# Nanobody variants against Dictyostelium dnaaf10

The target was dynein axonemal assembly factor 10 (dnaaf10) from *Dictyostelium discoideum*, or possibly one domain of it. The modelled site spanned strands and loops bearing aromatic, polar and charged side chains.

Target sequence: MSALGESNNKQNGKEILHNYVTKKLTSQPYSCQWIPTSCSVVTVGKKTSGGISKGDIKIHQLEFDDTSGDPKLNLVYENEFTNPFRCLSFFKQANQLQQQDNRKFITGDFNGQISEWDSDICDIPIWGVKGAHQGSISAIDAYADNLVVCGGKDGTIKVYDTRIKPNSANDNNGNNSSPISTFEQTNKSNCWSICTNDNNIIAGFENGDLNIYNLKTNSIQSTTKLNGGICSIDSNDRSNILNQFLITTNKSFISIASFNNNNNNNIEFKDYDINKEPNQTIWSGIYSPWNKKDNENIFTIAQGDGSVSMYRDDCKLIDKVLVSDLPILSLDYSKDRKGLLCCISLKKQLSILISPC

Starting nanobody (VHH): EVQLVESGGGLVQAGGSLRLFCAASSFTFSSFSMAWLRQAPGKRREWVALISEGGDTDYADSVKDRFTISRDNAKNTVSLQMNSLKPEDTAIYFCATRQLEILPDSRYIFDYWGQGTQVTVSS

The two are predicted to dock like this:
């Protein structure tokens, strides 16, 4: 009876959000992202020895035991550098699922330097700017082949083109490339988050300011103020970052912004309480690249309570997992394996999660 | 190498007082922020008090007006005066230090940690 043998329970496909594998690291990571066209993760952060803090880059490859099939994370590269790293970004593409050959990434460090790295050969940066910011760089985002936007403690937003080489005449330290744009704030609030493409920058600040800049006119397009410091920003569509974007805060809530009636200044914000305890930090939030065909936007957030949670864009909870008893600082979706995420914690852990979407 | 050693823990009756000390071996103690955190059995580590390199203090709401953090840069020590103790204050208390501020939230981000000292408040 073929009809009976073909019956499937359509609700049986419930993969739950869970911790697939976790590895304790010998250093404190502050940011993680998947290397494009791979099953490998870059972590950047700080290694402290003898009271001296250095920067560190690690690359782990997700592998499977030949006998059991159990996952493991193999350290395949590590190196130390002078300055601790705060943030990293691979170059985002308009179509995030399109296979790409560009495996370069940008780091921002605690000393105001940006550096570009080839993930296949991370021994020496291939481009960089020393003194890009006064004080630490807290936010960086890269787009296409060459666009880098950074912000930090000095409250400025700076835009770089990595095809413009440092001026060698002034360059004992590789530090003379000028930004192609600089945006300054009247109140000098720290920049904590950036999302960019080739048309717009969305920047979030400690005081709750959310600014949208137009890269074509080199000017501020809109300003808004939220009731919390803006920890992270991600867009559902890198070709049009103003279509819908997710804002996480340090006040136990998120905001989802969308463009509903097309005057450029008509952005609608909806706030959602995530945690009943006040003043909880939602360190990171990102959209899944995988759910575009259903016209639904799914996002995942990482919280200071050590949890990772998935939501629909109406903020209905899909699933939640406790990954650590210390904050989760950074997370990233694989663009090569559906449902695979990486995250890092203050407990010096790199974790791979499996998600239903 | 930076080492942090807590002392002064012990058993005390509710309503009593206790003073914790943390001794640091760092040469550059005056350039670091110092903090106290605590962890009760089966609970998450909780931030308690911070004193910056410049002497500015901050406290968790649960201990505000009962606890006082202070530092002595000449002796490389930080202390926590705990008054009006409650059974809910029972925990292992950790001294911690950092040089780098990690935005957006540094309450739990520290470079060095002590091994902790037990404080038990009986009712």
């Amino acid at each position: 009876m073929s009809a009976l043998g073909e019956s499937n329970n359509k609700q049986n496909g419930k993969e739950i959000l869970h911790n697939y594998v976790t590895k304790k690291l010998t250093s404190q990571p502050y940011s993680c992202q998947w290397i494009p066209t791979s099953c490998s993760v870059v972590t950047v952060g700080k290694k402290t020895s003898g009271g001296i803090s250095k920067g560190d880059i690690k690359i782990h490859q997700l592998e499977f035991d030949d006998t059991s099939g159990d996952p493991k994370l193999n350290l395949v590269y590590e190196n130390e550098f002078t300055n601790p790293f705060r943030c990293l970004s691979f170059f985002k593409q308009a179509n995030q699922l399109q296979q790409q050959d560009n495996r370069k990434f940008i780091t921002g460090d605690f000393n105001g330097q940006i550096s570009e790295w080839d993930s296949d050969i991370c021994d020496i940066p291939i481009w960089g700017v020393k003194g890009a910011h006064q004080g630490s760089i807290s936010a960086i985002d890269a787009y296409a082949d060459n666009l880098v936007v950074c912000g930090g403690k000095d409250g400025t937003i700076k835009v770089y083109d990595t095809r413009i080489k440092p001026n060698s005449a002034n360059d004992n330290n590789g530090n003379n490339s000028s930004p192609i744009s600089t945006f300054e704030q009247t109140n000098k609030s720290n920049c904590w988050s950036i999302c960019t493409n080739d048309n717009n920058i969305i920047a979030g600040f400690e005081n709750g300011d959310l600014n949208i800049y137009n890269l074509k006119t080199n000017s501020i397009q809109s300003t808004t103020k939220l009731n919390g410091g803006i920890c992270s920003i991600d867009s559902n569509d890198r070709s049009n970052i103003l279509n819908q974007f997710l804002i996480t805060t340090n006040k136990s809530f998120i905001s989802i912004a969308s463009f509903n009636n097309n005057n450029n200044n008509n952005i609608e914000f909806k706030d959602y309480d995530i945690n009943k305890e006040p003043n909880q930090t939602i360190w990171s939030g990102i959209y899944s690249p995988w759910n575009k065909k259903d016209n639904e936007n799914i996002f995942t957030i990482a919280q200071g309570d050590g949890s990772v949670s998935m939501y629909r864009d109406d903020c209905k909870l899909i699933d939640k997992v406790l990954v650590s008893d210390l904050p989760i600082l950074s997370l990233d979706y694989s663009k090569d394996r559906k449902g695979l995420l990486c995250c890092i914690s203050l407990k010096k852990q790199l974790s791979i999660l499996i998600s239903p979407c | 190498e930076v080492q942090l050693v807590e002392s002064g823990g012990g058993l005390v009756q509710a309503g009593g007082s206790l003073r914790l000390f943390c001794a640091a071996s760092s040469f550059t103690f005056s350039s670091f922020s110092m903090a106290w955190l605590r962890q009760a059995p089966g609970k998450r580590r909780e931030w308690v008090a911070l004193i910056s390199e410049g002497g500015d203090t901050d406290y968790a709401d649960s201990v505000k007006d009962r606890f006082t953090i202070s530092r002595d840069n000449a002796k490389n020590t930080v202390s926590l005066q705990m008054n009006s103790l409650k059974p809910e204050d029972t925990a292992i208390y950790f001294c911690a230090t950092r040089q780098l501020e990690i935005l957006p939230d540094s309450r739990y981000i520290f470079d060095y940690w002590g091994q902790g000292t037990q404080v038990t408040v009986s009712s």

All structures and binding changes described here were predicted by computation, and none was observed experimentally. Residues are numbered sequentially along each chain, without an antibody numbering scheme, and belong to the nanobody unless marked as the target's. Each variant was built on and compared with the current lead, initially the starting design. All substitutions lay in CDR3, the third antigen-binding loop.

## L103I

L103, which had no assignable contacts because the starting design lacked a reliable pose, became its isomer isoleucine. The variant was about level by the score and was not retained. In its model, I103 lay against target S138 and W192, with a backbone hydrogen bond to target R86, but the shifted branch brought no clear advantage.

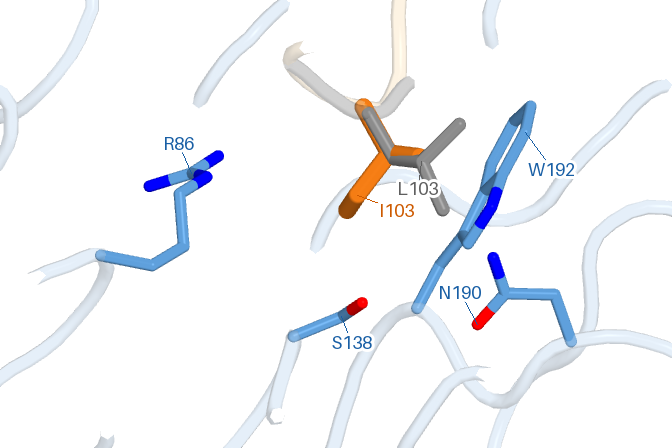
L103I near target R86, S138, N190 and W192, with the old side chain gray, the new one orange and target residues blue. Dashes in these pictures mark polar contacts in a single prediction; the text goes by what most predictions agree on, which may be fewer bonds.

## Y108K

Positively charged lysine replaced aromatic Y108, whose partners were likewise undefined. This variant came out behind in the prediction. It too could not be placed reliably, so contacts offered no explanation.

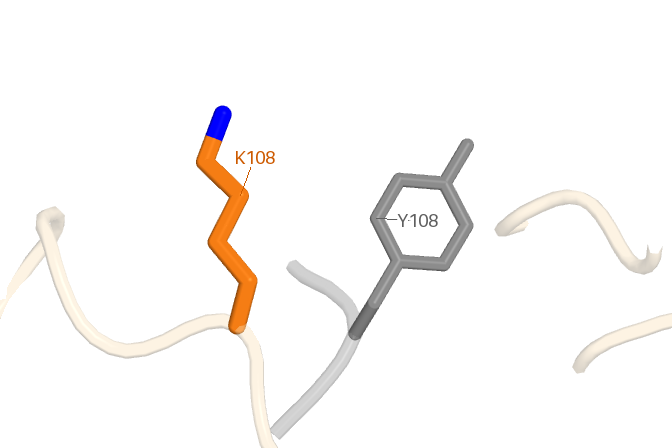
Y108K, with the old binder laid onto the new pose and no target residue close enough to draw.

## Q99D and I109F

Q99 became aspartate and I109 became phenylalanine, neither having had defined contacts. The pair was superior by the score and became the current lead. D99 formed a salt bridge with target K46 and a hydrogen bond to target S53, while F109 rested against target Y30, K46 and L346. Charge pairing and broader aromatic packing plausibly settled the loop, although their contributions were not separated.

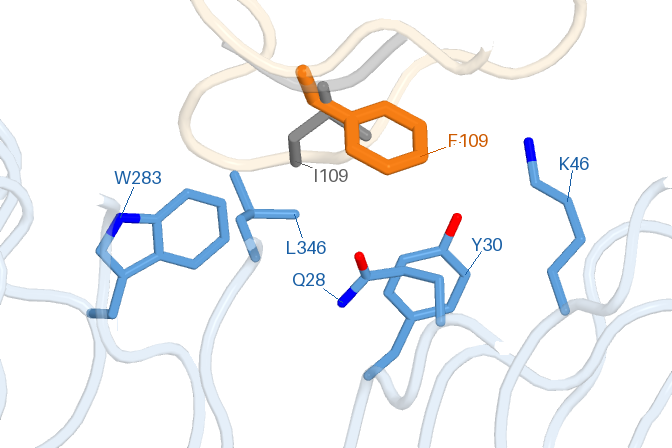
I109F among target Q28, Y30, K46, W283 and L346.

## L100V

L100, which touched target K46, P84 and F110, was shortened to valine. The result was inferior by the score, and leucine stayed. The pose became uncertain, perhaps because valine could not reach across this largely nonpolar patch.

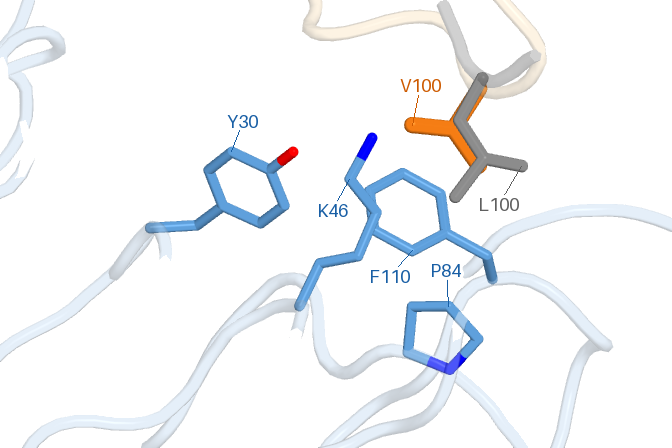
L100V beside target Y30, K46, P84 and F110.

## D99T and L100Y

Threonine replaced D99, the partner of target K46 and S53, and tyrosine replaced L100, which lay against target K46, P84 and F110. The variant came out far behind in the prediction and was dropped. No dependable pose remained. Loss of the salt bridge was one possible cause, but this pair alone could not exclude the bulkier tyrosine.

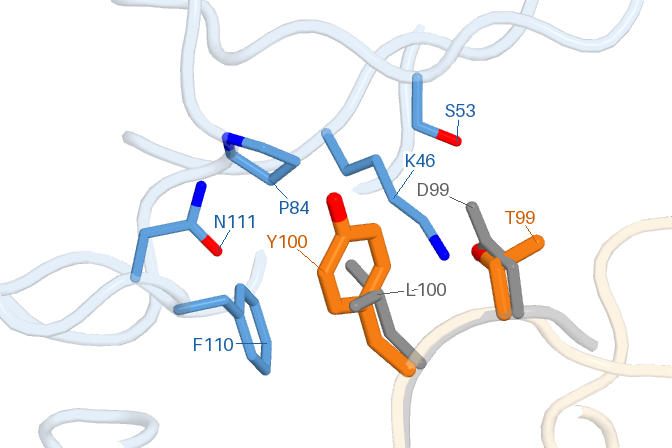
D99T and L100Y with target K46, S53, P84, F110 and N111.

## P104M and Y112L

P104, nestled against target W192, C231 and W283, became methionine, while Y112, touching target T48, became leucine. By the score, this variant was far inferior to the current lead. Its placement was unresolved. Proline's rigidity may have shaped the loop against the tryptophans, though losing the Y112 ring could also have mattered.

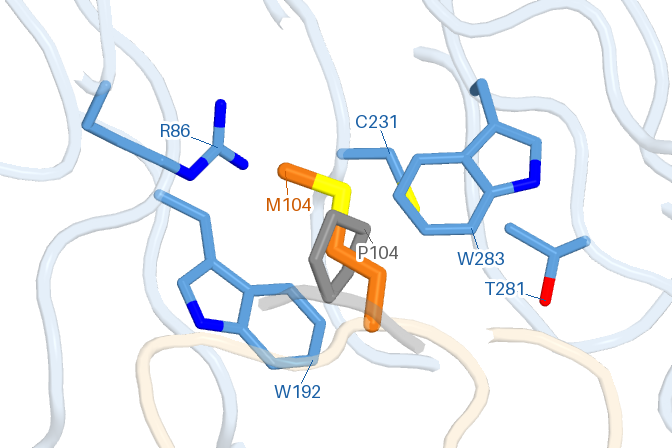
P104M near target R86, W192, C231, T281 and W283.

## L100Y and L103Y

Tyrosines replaced L100, beside target K46, P84 and F110, and L103, which touched target N190 and W192 and made a backbone hydrogen bond to target R86. The variant came out ahead in the prediction, and both substitutions were carried forward. Y100 met target S53, P84 and F110, Y103 kept the leucine's partners, and F109 additionally reached target W283 and L329.

The rings may have suited their aromatic neighbours, but neither could be credited alone. Tolerance of Y100 here pointed to D99T as the likelier problem in the earlier pair.

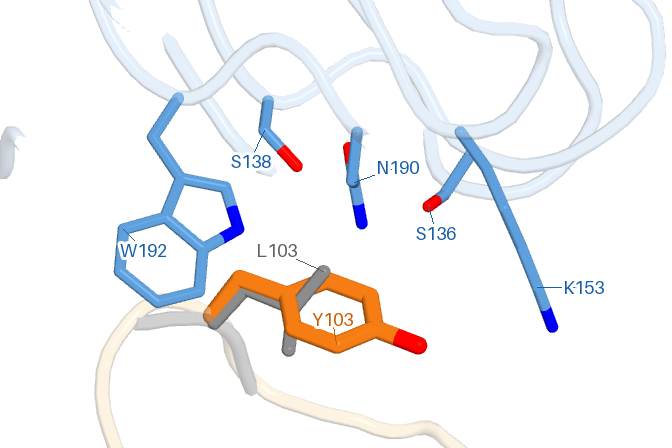
L103Y with target S136, S138, K153, N190 and W192.

## Y100F

Y100, against target S53, P84 and F110, lost its hydroxyl by conversion to phenylalanine. The prediction put this variant behind, so tyrosine remained. F100 touched target K46 instead of S53 and kept its other partners. Elsewhere, P104 gained contact with target T281, and Y112 lost a hydrogen bond to the backbone of target G51. The hydroxyl may have helped position the loop, although it had no hydrogen bond to the target in the current lead.

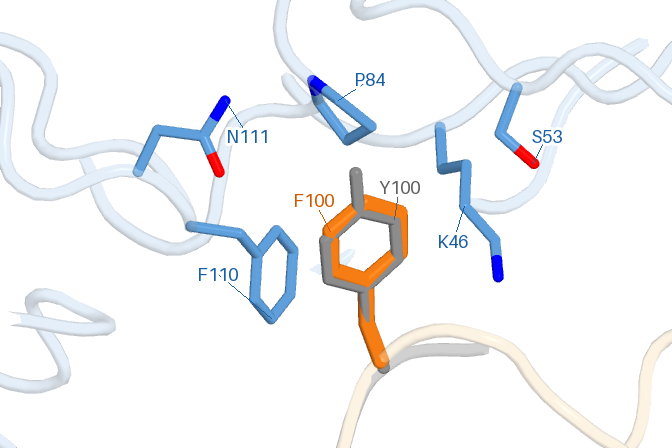
Y100F alongside target K46, S53, P84, F110 and N111.

## I102T

Smaller, polar threonine replaced I102, which sat among target Y30, F110 and W283. The variant roughly tied in the prediction, leaving the current lead unchanged. T102 hydrogen-bonded to target Y30 and still touched target W283, but no longer F110. Y100 gained a hydrogen bond to target N111, F27 reached target G51, and F109 reached target P327, whereas Y112 lost its bond to the target G51 backbone. These gains and losses apparently cancelled.

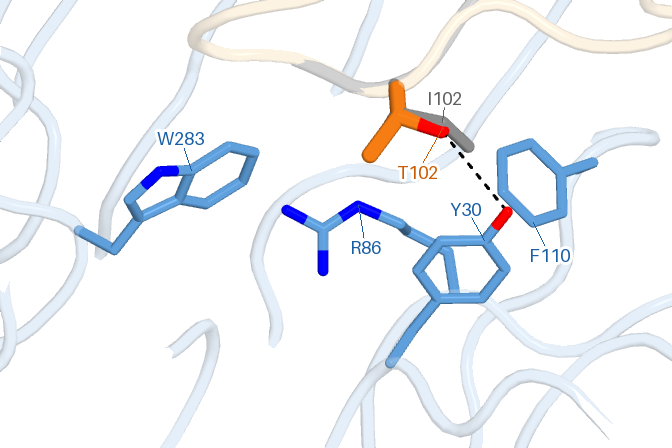
I102T among target Y30, R86, F110 and W283.

## I102R

I102, in the same cluster of target Y30, F110 and W283, was next changed to arginine. This proved far inferior by the score and was discarded. The model gave no trustworthy pose. A long cationic side chain probably fitted poorly in an aromatic recess near positively charged target R86.

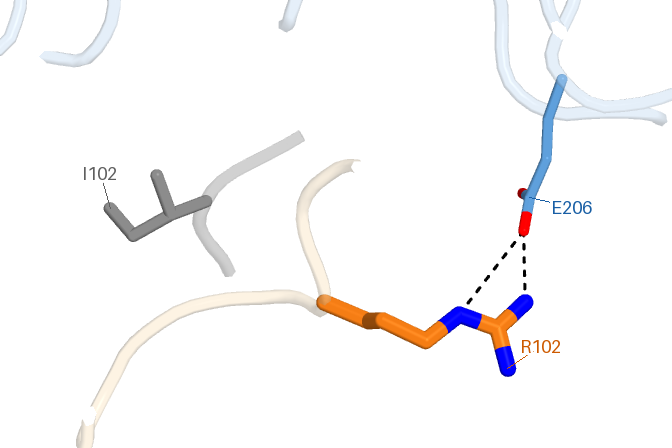
I102R near target E206, with the old binder laid onto the new pose.

## I102V

Valine shortened I102 by one carbon where it met target Y30, F110 and W283. The variant was superior by the score and took over as the current lead. V102 preserved those contacts and added target R86, while Y100 gained a hydrogen bond to target N111. Threonine had also allowed that bond, suggesting that a smaller residue let the loop settle, with nonpolar valine better preserving the packing.

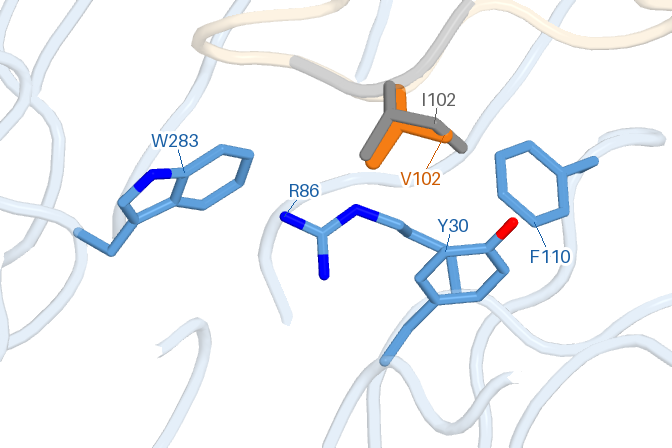
I102V surrounded by target Y30, R86, F110 and W283.

## D105N

D105, which hydrogen-bonded to target T281 and lay against target T281 and W283, became neutral asparagine. The variant came out far behind in the prediction, and aspartate was kept. N105 made no persistent contact with the target. Also lost were the hydrogen bonds from Y100 to target N111 and from R107 to the target N279 backbone, and the contact between V102 and target R86.

New interactions arose outside CDR3: V2 and T28 engaged target G51, and D56 formed a salt bridge with target K153. This suggested that the nanobody had shifted once the carboxylate, a stronger hydrogen-bond acceptor than the amide, was gone.

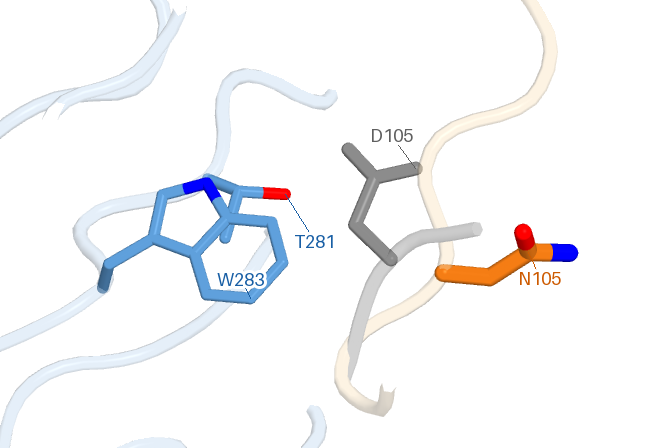
D105N next to target T281 and W283.

## V102M

Longer, flexible methionine replaced V102 against target Y30, R86, F110 and W283. The substitution was inferior by the score and was not adopted. M102 had the same partners, but Y100 lost its hydrogen bond to target N111. New hydrogen bonds joined R44 to the target D325 backbone and Y103 to target K153. The added length probably displaced the loop more than these could offset.

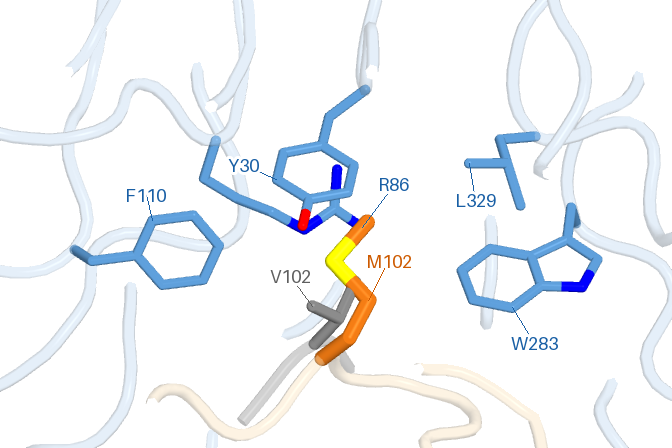
V102M with target Y30, R86, F110, W283 and L329.

## Y103L and D111Q

Y103, with its packing against target N190 and W192 and backbone hydrogen bond to target R86, returned to leucine. D111, salt-bridged to target K46 and touching target T48, became glutamine. The pair finished far behind the current lead in the prediction and could not be placed with confidence. Since L103 had earlier supported a defined pose, losing the D111 charge was the likelier cause, though it was not tested alone.

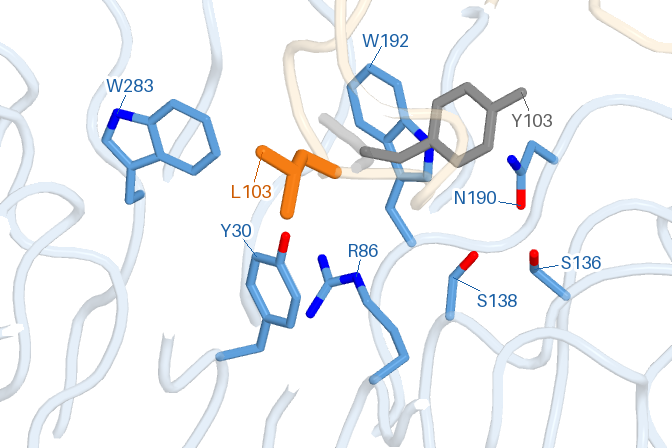
Y103L near target Y30, R86, S136, S138, N190, W192 and W283.

## Final design and target preferences

The best design carried Q99D, L100Y, I102V, L103Y and I109F. It was far superior to the start by the score, and its predicted interface was moderately confident.

Final sequence: EVQLVESGGGLVQAGGSLRLFCAASSFTFSSFSMAWLRQAPGKRREWVALISEGGDTDYADSVKDRFTISRDNAKNTVSLQMNSLKPEDTAIYFCATRDYEVYPDSRYFFDYWGQGTQVTVSS

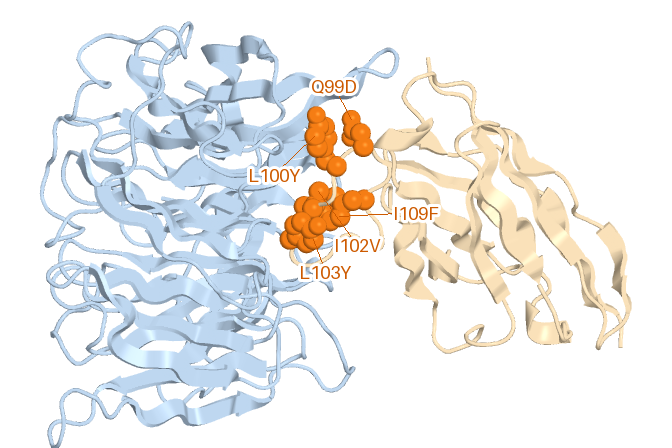
The whole final complex, with the target pale blue, the binder pale orange and side chains differing from the start as orange spheres.

The predictions favored a CDR3 that combined acidic anchors with ring packing. D99 and D111 paired with target K46, and D105 hydrogen-bonded to target T281. Aromatic residues suited position 100 against target P84 and F110, preferably tyrosine, position 103 against target W192, and position 109 against target Y30, W283, L329 and L346. Position 102 did best with small, nonpolar valine. P104 against the target tryptophans, R107 at target N279 and Y112 at target T48 and G51 completed the interface.

Single substitutions argued against valine or phenylalanine at 100, long or cationic side chains at 102, and asparagine at 105. With less certainty, because the changes came in pairs, the predictions also disfavored neutralizing D99 or D111 and replacing P104 or Y112.